The target is a DeoR family transcriptional regulator from Bacteroidota, and the sequence used here may cover just one of its domains.

Target sequence: MNRVDRLMSMLWTLQSKKFVSAEVFAEKYGLSLRTVYRDIKALNEVGIPVYFEPGKGYCIMKGYFLPPLLFTIEEANSLLLLQTLAYKFADKSITKNSDTALEKIKAVLKYQDWEKLEKFSSKVEVYLPSDSNNENHYLSAIQNAIVDKNILNIHYTDNNNNQTQRAIEPIGIIFYNNQWHLIAWCSLREEYRDFIVSKIDRLVRTSEVFKKEHSYTIQEYMKIF

The site centers on the target's first helix, which presents V4, L7, M8, L11 and W12 beside the polar D5, S9 and Q15. It extends over a mostly nonpolar patch around V46 and I48 to a loop running from F65 to L70.

The binder is a 63-residue minibinder with three helices, starting from this sequence: SEESRENARKIMRRMRGYMEEKKKEGGIEASYEIATFIYQSYLIAKEFLDEEDFQEFKREFLN

Co-folded model of the target and the binder:
């Protein structure tokens, strides 16, 4: 069995069983333990998340990867165009993550198709007449708090330049008037509030879950427009 | 590169054998595991096959 076949067989074995010891691999393939450790290291080096659980053996962290997607050139071009827009309409937390995601996609797309993607992206430019750069870093943390139902602690400067500190339960975000707005239950005021994300001076995502069940939705808020 | 094409077919046949065995379990979890196995096998092939073998593997992989 050549090395590539062995590495794929090891991968399949790790996916099929919860934990596998180095000794089990050594016996199965007729290898030294040293060769097994080198093969495990090789799997890690290509980005397969193999880790060791003391007393149990090696495993792959399930749910670590999104399933591999076969992207067409048209799909990749669309994502590159959206990334160009993200630099104008999102914040650095979003663009950092989208850059990383596209690097992973580029690692799968190769050869002539990738070269065409590079050429196309250099021919696209986005211009906004006003400088509406969003230097905020909070959008990703806000998204996570909405999904995980975590309380946020924010320092906020209101329209009267009053600085406040608030515990909020975020239920959604909306983009309007060229700004991101965070809709959240404010514990201090005991009401839902519309916070302009660019006016948040500091945001900390807590590990505390919402204390209130929210039947009010972002769609209901949108009816005021 | 008749040898490289034969090598690519052998690898792909083994991968399909593993996937068919997993398909017998059914369900959404098995589907995710199969998709994950396909991608991670591609990463192994990309890293450890020489260029000619990888080109033939890639051709078979995309079919």
């Amino acid at each position: 069995m050549n090395r590539v076949d062995r590495l794929m067989s090891m991968l399949w074995t790790l996916q099929s069983k919860k934990f596998v010891s180095a000794e089990v691999f050594a016996e199965k393939y007729g290898l030294s333990l040293r060769t097994v450790y080198r093969d495990i290291k090789a799997l890690n080096e290509v980005g397969i998340p193999v880790y060791f659980e003391p007393g149990k053996g090696y495993c792959i962290m399930k749910g670590y990867f999104l399933p591999p997607l076969l992207f067409t050139i048209e799909e990749a071009n669309s994502l590159l165009l959206l990334q160009t827009l993200a630099y104008k309409f999102a914040d650095k937390s979003i663009t950092k993550n989208s850059d990383t995601a596209l690097e992973k996609i580029k690692a799968v797309l190769k050869y002539q198709d990738w070269e065409k993607l590079e050429k196309f992206s250099s021919k696209v430019e986005v211009y906004l007449p006003s400088d509406s750069n969003n230097e905020n870093h909070y959008l990703s943390a806000i998204q996570n708090a909405i999904v995980d139902k975590n309380i946020l602690n924010i320092h906020y400067t209101d329209n009267n330049n009053n600085q406040t500190q608030r515990a909020i339960e975020p239920i959604g975000i909306i983009f309007y008037n060229n700004q991101w707005h965070l809709i959240a239950w404010c514990s201090l005021r005991e009401e839902y509030r519309d916070f302009i994300v660019s006016k948040i001076d500091r945001l900390v995502r807590t590990s505390e879950v919402f204390k209130k069940e929210h039947s009010y939705t972002i769609q209901e808020y949108m009816k005021i427009f | 590169s008749e040898e490289s094409r034969e090598n690519a077919r052998k690898i792909m046949r083994r991968m399909r054998g593993y996937m068919e065995e997993k398909k017998k379990e059914g369900g959404i979890e098995a589907s995710y595991e199969i998709a994950t196995f396909i991608y991670q096998s591609y990463l192994i092939a990309k890293e450890f096959l020489d260029e000619e073998d990888f080109q033939e593997f890639k051709r078979e992989f995309l079919n």

Each variant is made from the current lead, initially the starting design, and compared with it. Mutations always refer to the binder. All structures are models, and every effect on binding is a computed estimate that no experiment has checked.

## Variant 1: K46N+L49A+K58E

Binder L49, in a loop, rests against target V4, while K46 in helix 2 and K58 in helix 3 have no consistent target partner. The triple mutation comes out far behind in the prediction, and the model cannot place the binder reliably. Shortening the leucine or removing two positive charges could be responsible, but the effects cannot be separated.

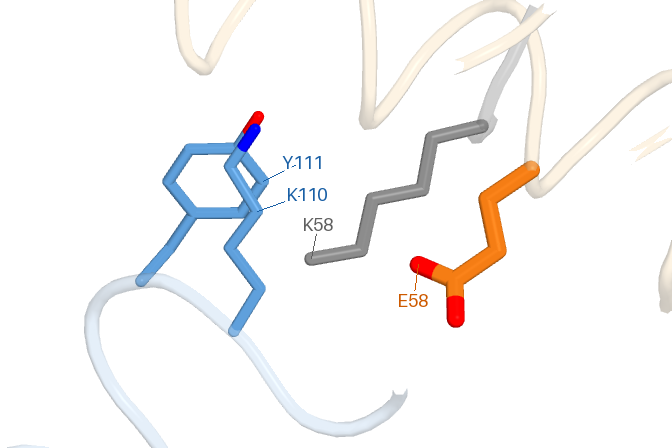
K58E overlaid on the earlier pose near target K110 and Y111, with the old side chain gray, the new one orange and target residues blue. Dashes in these pictures mark polar contacts in a single prediction; the text counts only contacts that most of the models share.

## Variant 2: F37S

F37, in binder helix 2, lies against target L11, W12 and Q15. With serine there, predicted binding is much weaker. No dependable binding arrangement emerges, probably because a small polar side chain cannot cover the largely nonpolar surface beneath the ring.

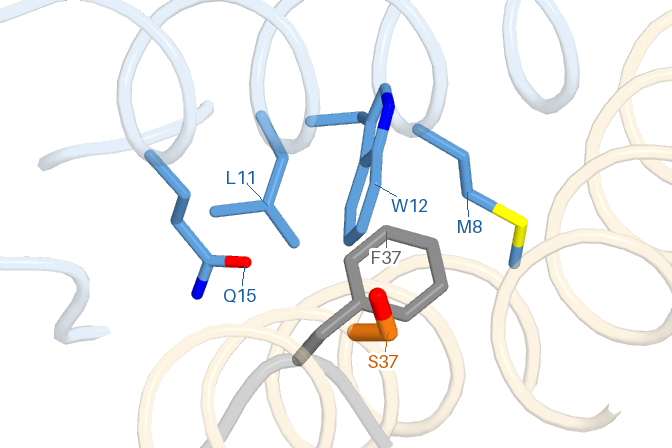
F37S overlaid on the earlier pose, with target M8, L11, W12 and Q15.

## Variant 3: K58W

This mutation puts tryptophan in place of the helix 3 lysine, which makes no lasting contact with the target. The variant is far inferior by the score, and its placement is uncertain. The lysine's interface contacts offer no explanation.

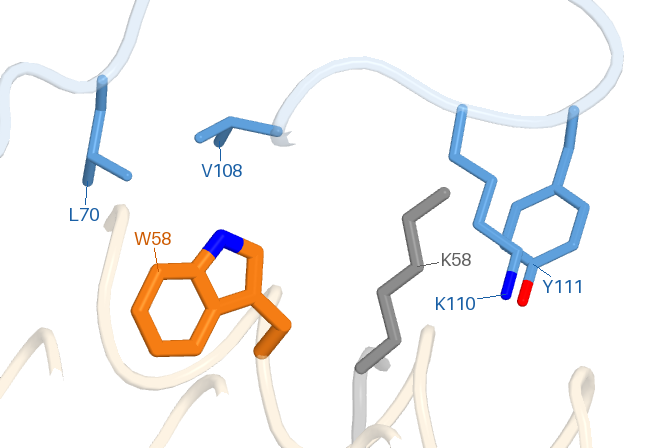
K58W overlaid on the earlier pose, near target L70, V108, K110 and Y111.

## Variant 4: S41F

The small S41 of binder helix 2 sits against target M8. Phenylalanine here is predicted to diminish binding. The model finds no convincing complex, which suggests there is too little room for a ring beside the target helix.

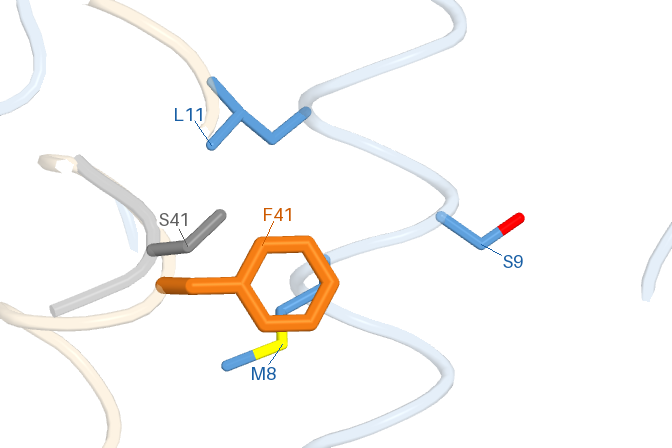
S41F overlaid on the earlier pose, with target M8, S9 and L11.

## Variant 5: I44Y

Binder I44, in helix 2, nestles among target L7, M8, L11, L43 and I48. Changing it to tyrosine is predicted to be very harmful. The binding mode becomes unclear, perhaps because a long, flat ring fits this hydrophobic hollow poorly.

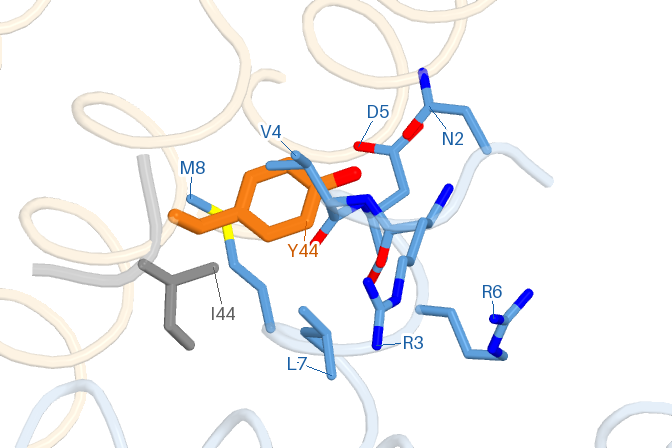
I44Y overlaid on the earlier pose, beside target residues N2 through M8.

## Variant 6: R14Y

R14, in binder helix 1, leans on target D5. Tyrosine at this position comes out ahead in the prediction, and the variant replaces the starting design as the current lead.

Y14 hydrogen-bonds to both the side chain and the backbone of target D5, and lies along D5, M8, S9 and W12. The likely advantage is that its hydroxyl suits the aspartate while its ring covers the adjacent helix surface. The binder also shifts, bringing its N7 to target N2 and V4 and its K10 to target D5. In exchange, binder M15, Y18 and K22 lose their packing against target M8, S9 and W12, respectively.

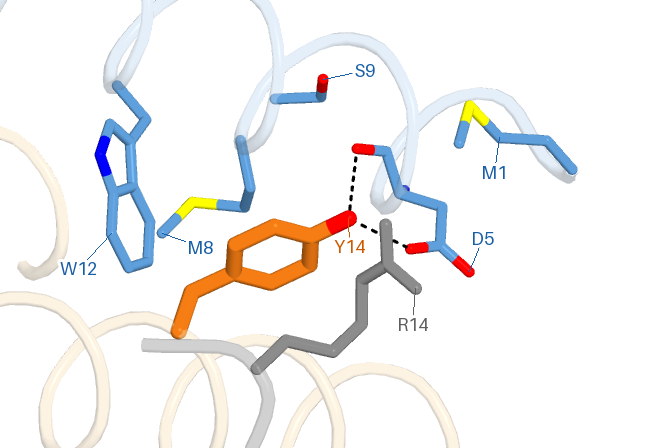
R14Y with target M1, D5, M8, S9 and W12.

## Variant 7: F37V

In the current lead, binder F37 covers target M8, L11 and W12. Valine, smaller but still nonpolar, is predicted to diminish binding sharply. The complex is no longer well defined, so hydrophobic character alone seems insufficient here.

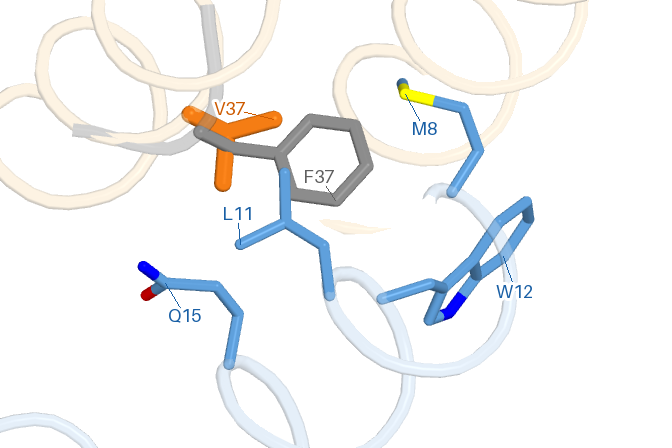
F37V with target M8, L11, W12 and Q15.

## Variant 8: Y18L

Y18, in binder helix 1, contacts target W12 and Q15. The leucine variant falls far behind in the prediction and has no trustworthy placement. An aromatic ring may match the broad face of the target tryptophan better than a shorter, branched side chain does.

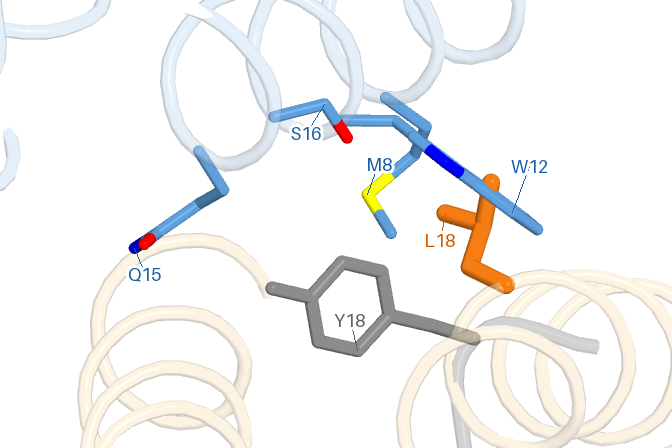
Y18L overlaid on the earlier pose, with target M8, W12, Q15 and S16.

## Variant 9: N7M

Binder N7, early in helix 1, hydrogen-bonds to target N2 and touches V4. Predicted binding is weaker with methionine. M7 still meets target V4 but lacks the hydrogen bond. The binder moves as well: its E33 loses a salt bridge to target K62, and its Y32 takes over from Y39 against target P67. The lost polar contacts are a plausible cause.

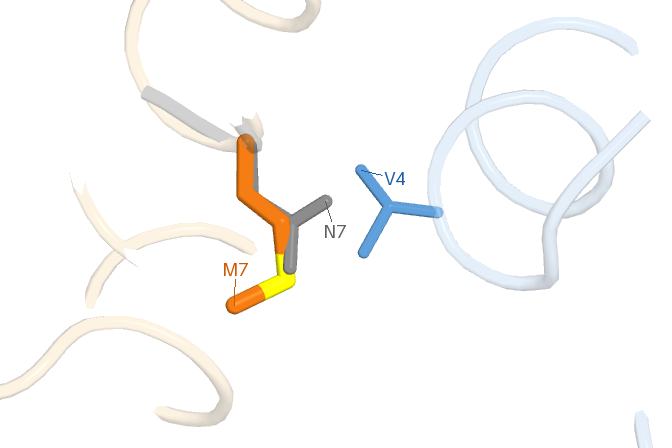
N7M beside target V4, with the old binder overlaid on the new pose.

## Variant 10: T36Y+Y39M+I44F

All three positions lie in binder helix 2. T36 grazes target Q15 and P67, Y39 rests on target P67 and P68, and I44 meets target M8 and I48. Together the mutations are far inferior by the score, and the model settles on no clear complex. Two new rings might crowd the interface, or the prolines might lose a useful aromatic partner, but no single mutation can be blamed from this variant.

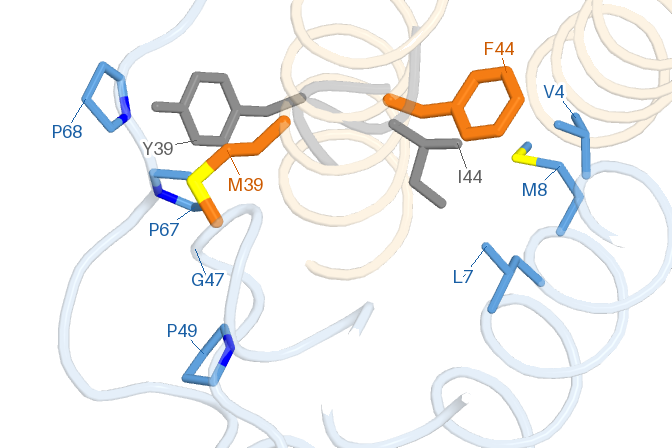
I44F and Y39M overlaid on the earlier pose, with target V4, L7, M8, G47, P49, P67 and P68.

## Variant 11: F37I

Isoleucine replaces the binder ring that spans target M8, L11 and W12. Predicted binding is much weaker. I37 reaches only target L11, and binder Y14 loses its hydrogen bonds to target D5. Taken with serine and valine, this suggests that the position needs the breadth of phenylalanine, which may also help seat helix 1.

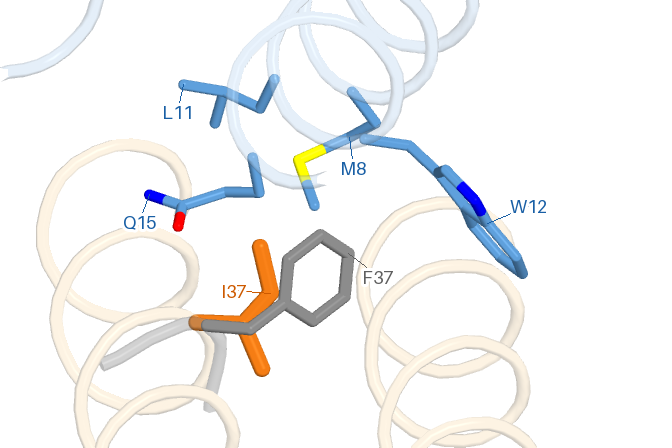
F37I with target M8, L11, W12 and Q15.

## Variant 12: L62F

L62, in the binder's C-terminal tail, touches target L70. Phenylalanine is predicted to be very harmful here, leaving the binder's position in doubt. The ring may be too bulky, though the leucine's modest contact hardly explains so large an effect.

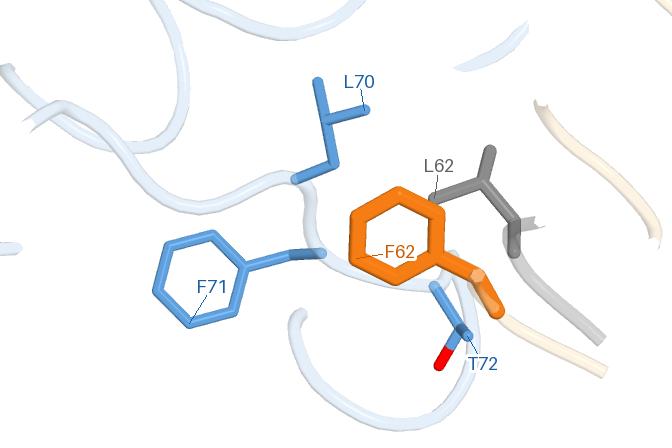
L62F overlaid on the earlier pose, with target L70, F71 and T72.

## Variant 13: N7W

Tryptophan takes the place of the binder asparagine that bonds to target N2 and adjoins V4. This variant comes out far behind in the prediction, without a reliable bound structure. Like methionine, tryptophan removes the small amide, and its greater bulk may add to the cost.

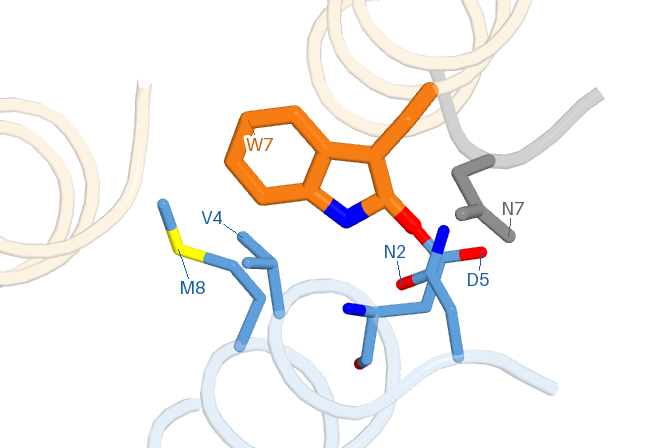
N7W with target N2, V4, D5 and M8.

## Variant 14: I44F

Here I44F appears alone, at the helix 2 position facing target M8 and I48. It is predicted to diminish binding greatly, and the docking is again uncertain. Because tyrosine fares similarly, ring size and shape are a likelier problem than the hydroxyl. This mutation could be enough to explain variant 10, although that does not clear the other two.

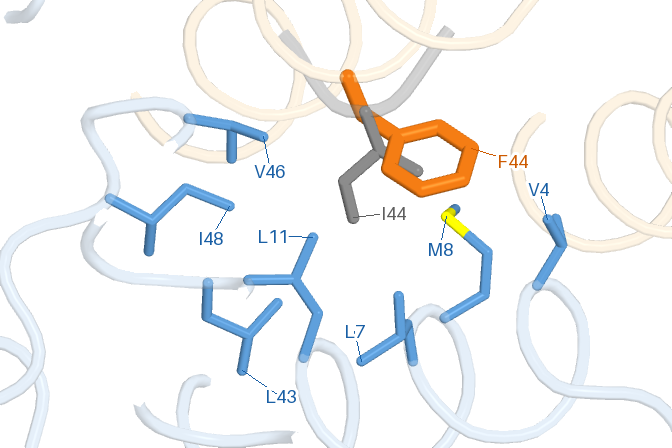
I44F overlaid on the earlier pose, with target V4, L7, M8, L11, L43, V46 and I48.

## Variant 15: G17E

G17, in binder helix 1, only brushes target W12. Glutamate is predicted to be harmless, leaving the variant about level with the current lead, and it is not carried forward. E17 does lie against target W12, while binder Y32 replaces Y39 at target P67. The added contact apparently brings little net benefit.

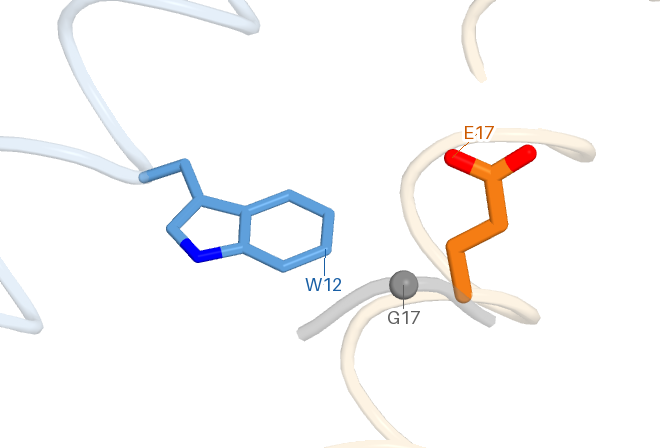
G17E beside target W12.

## Variant 16: K10I

Binder K10, in helix 1, lies against target D5 and forms a salt bridge with it. Isoleucine is predicted to boost binding, and K10I joins R14Y in the current lead.

I10 gives up the charge pair but fits against target N2, V4 and D5. Broader packing at the start of the target helix is probably worth more than the salt bridge, since such bridges often contribute little when exposed to water.

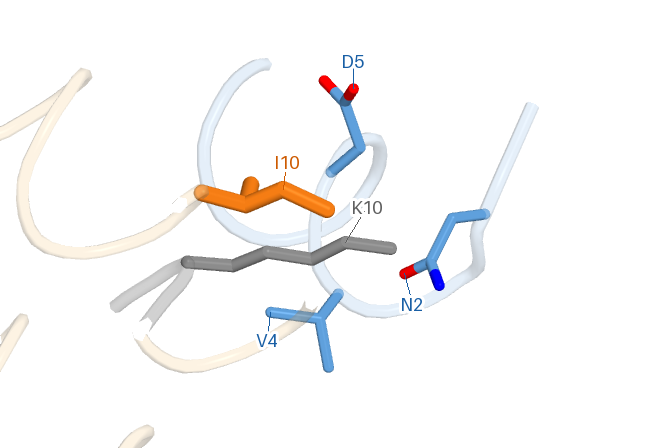
K10I with target N2, V4 and D5.

## Variant 17: M15T+Y32F+Q40W

M15, in binder helix 1, has no steady partner on the target in the current lead. In helix 2, Y32 hydrogen-bonds to the backbone of target F65 and touches P67, while Q40 contacts target L11 and I48 and hydrogen-bonds to Q15. The combination is superior by the score, and all three mutations enter the current lead.

W40 keeps the glutamine's contacts, including the hydrogen bond, and extends to target P49, I60 and F65. F32 gives up the backbone bond and rests on target L66, and T15 skims target M8. Elsewhere, binder E33 gains a backbone hydrogen bond to target Q15, and binder I44 loses a contact with target L43. Tryptophan plausibly helps by combining a large nonpolar surface with a hydrogen-bond donor, but its share is not isolated.

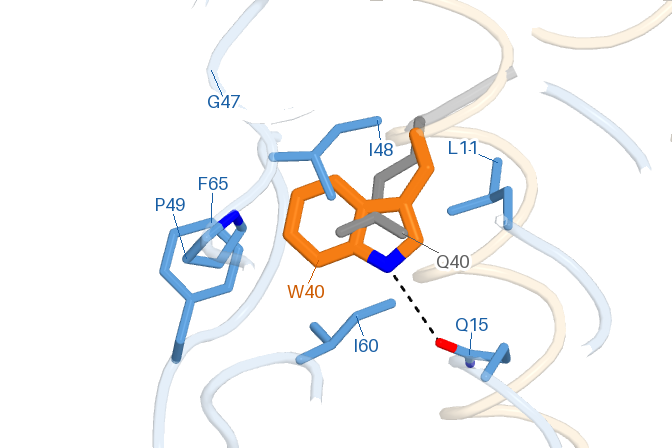
Q40W with target L11, Q15, G47, I48, P49, I60 and F65.

## Variant 18: Y18F+W40Q+S41A

Binder Y18 lies against target W12 and Q15, and binder S41 lightly touches target M8 and L11. Binder W40 bonds to target Q15 and contacts L11, I48, P49, I60 and F65. With the three mutations, predicted binding is weaker, so the current lead stands.

F18 and A41 keep the same partners as their predecessors. Q40 retains target L11, I48 and Q15 but no longer reaches P49, I60 or F65, and the backbone bond from binder E33 to target Q15 disappears. This points to the loss of tryptophan as the likely cause, though the other mutations may contribute.

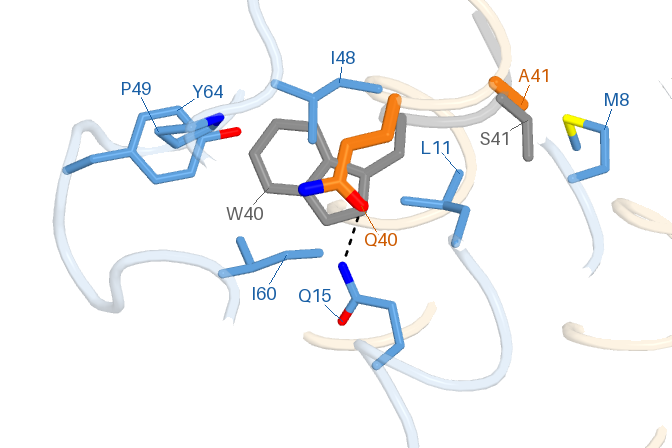
W40Q and S41A with target M8, L11, Q15, I48, P49, I60 and Y64.

## The best design and what the target favors

Variant 17 ranks highest, carrying K10I+R14Y+M15T+Y32F+Q40W. It comes out far ahead of the starting design in the prediction, and its interface is modeled with confidence.

Final sequence: SEESRENARIIMRYTRGYMEEKKKEGGIEASFEIATFIYWSYLIAKEFLDEEDFQEFKREFLN

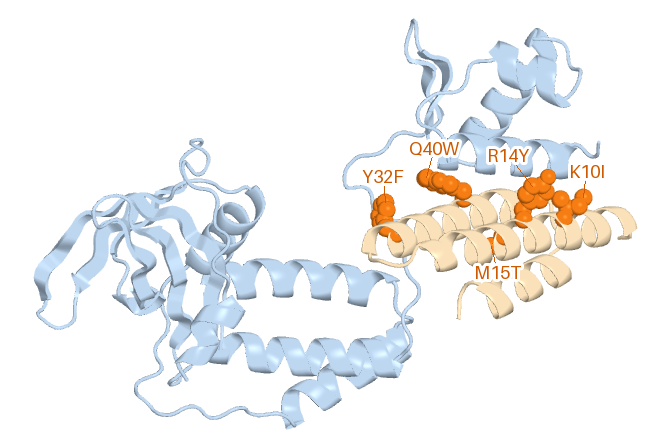
The final complex, with the target pale blue, the binder pale orange and side chains that differ from the start shown as orange spheres.

Along the target's first helix, the predictions favor aromatic binder residues: Y14 bonding to target D5 while covering M8 and W12, Y18 against target W12 and Q15, and F37 across target M8, L11, W12 and Q15. Near the start of that helix, they prefer a small amide at binder position 7 to bond with target N2, and isoleucine over lysine at position 10.

At the nonpolar patch around target I48, they favor a branched aliphatic side chain at binder position 44. They also appear to favor tryptophan at position 40, which reaches target P49, I60 and F65 while bonding to Q15, although that evidence comes only from combined mutations. Binder F32, Y39 and L62 complete the modeled interface along the target's F65 to L70 loop.

The predictions argue against replacing the rings at binder positions 18 and 37 with smaller, nonaromatic side chains, and against adding rings at 7, 41, 44 or 62. Both variants that alter binder K58 also rank poorly, so a position without steady target contacts is not necessarily free to change.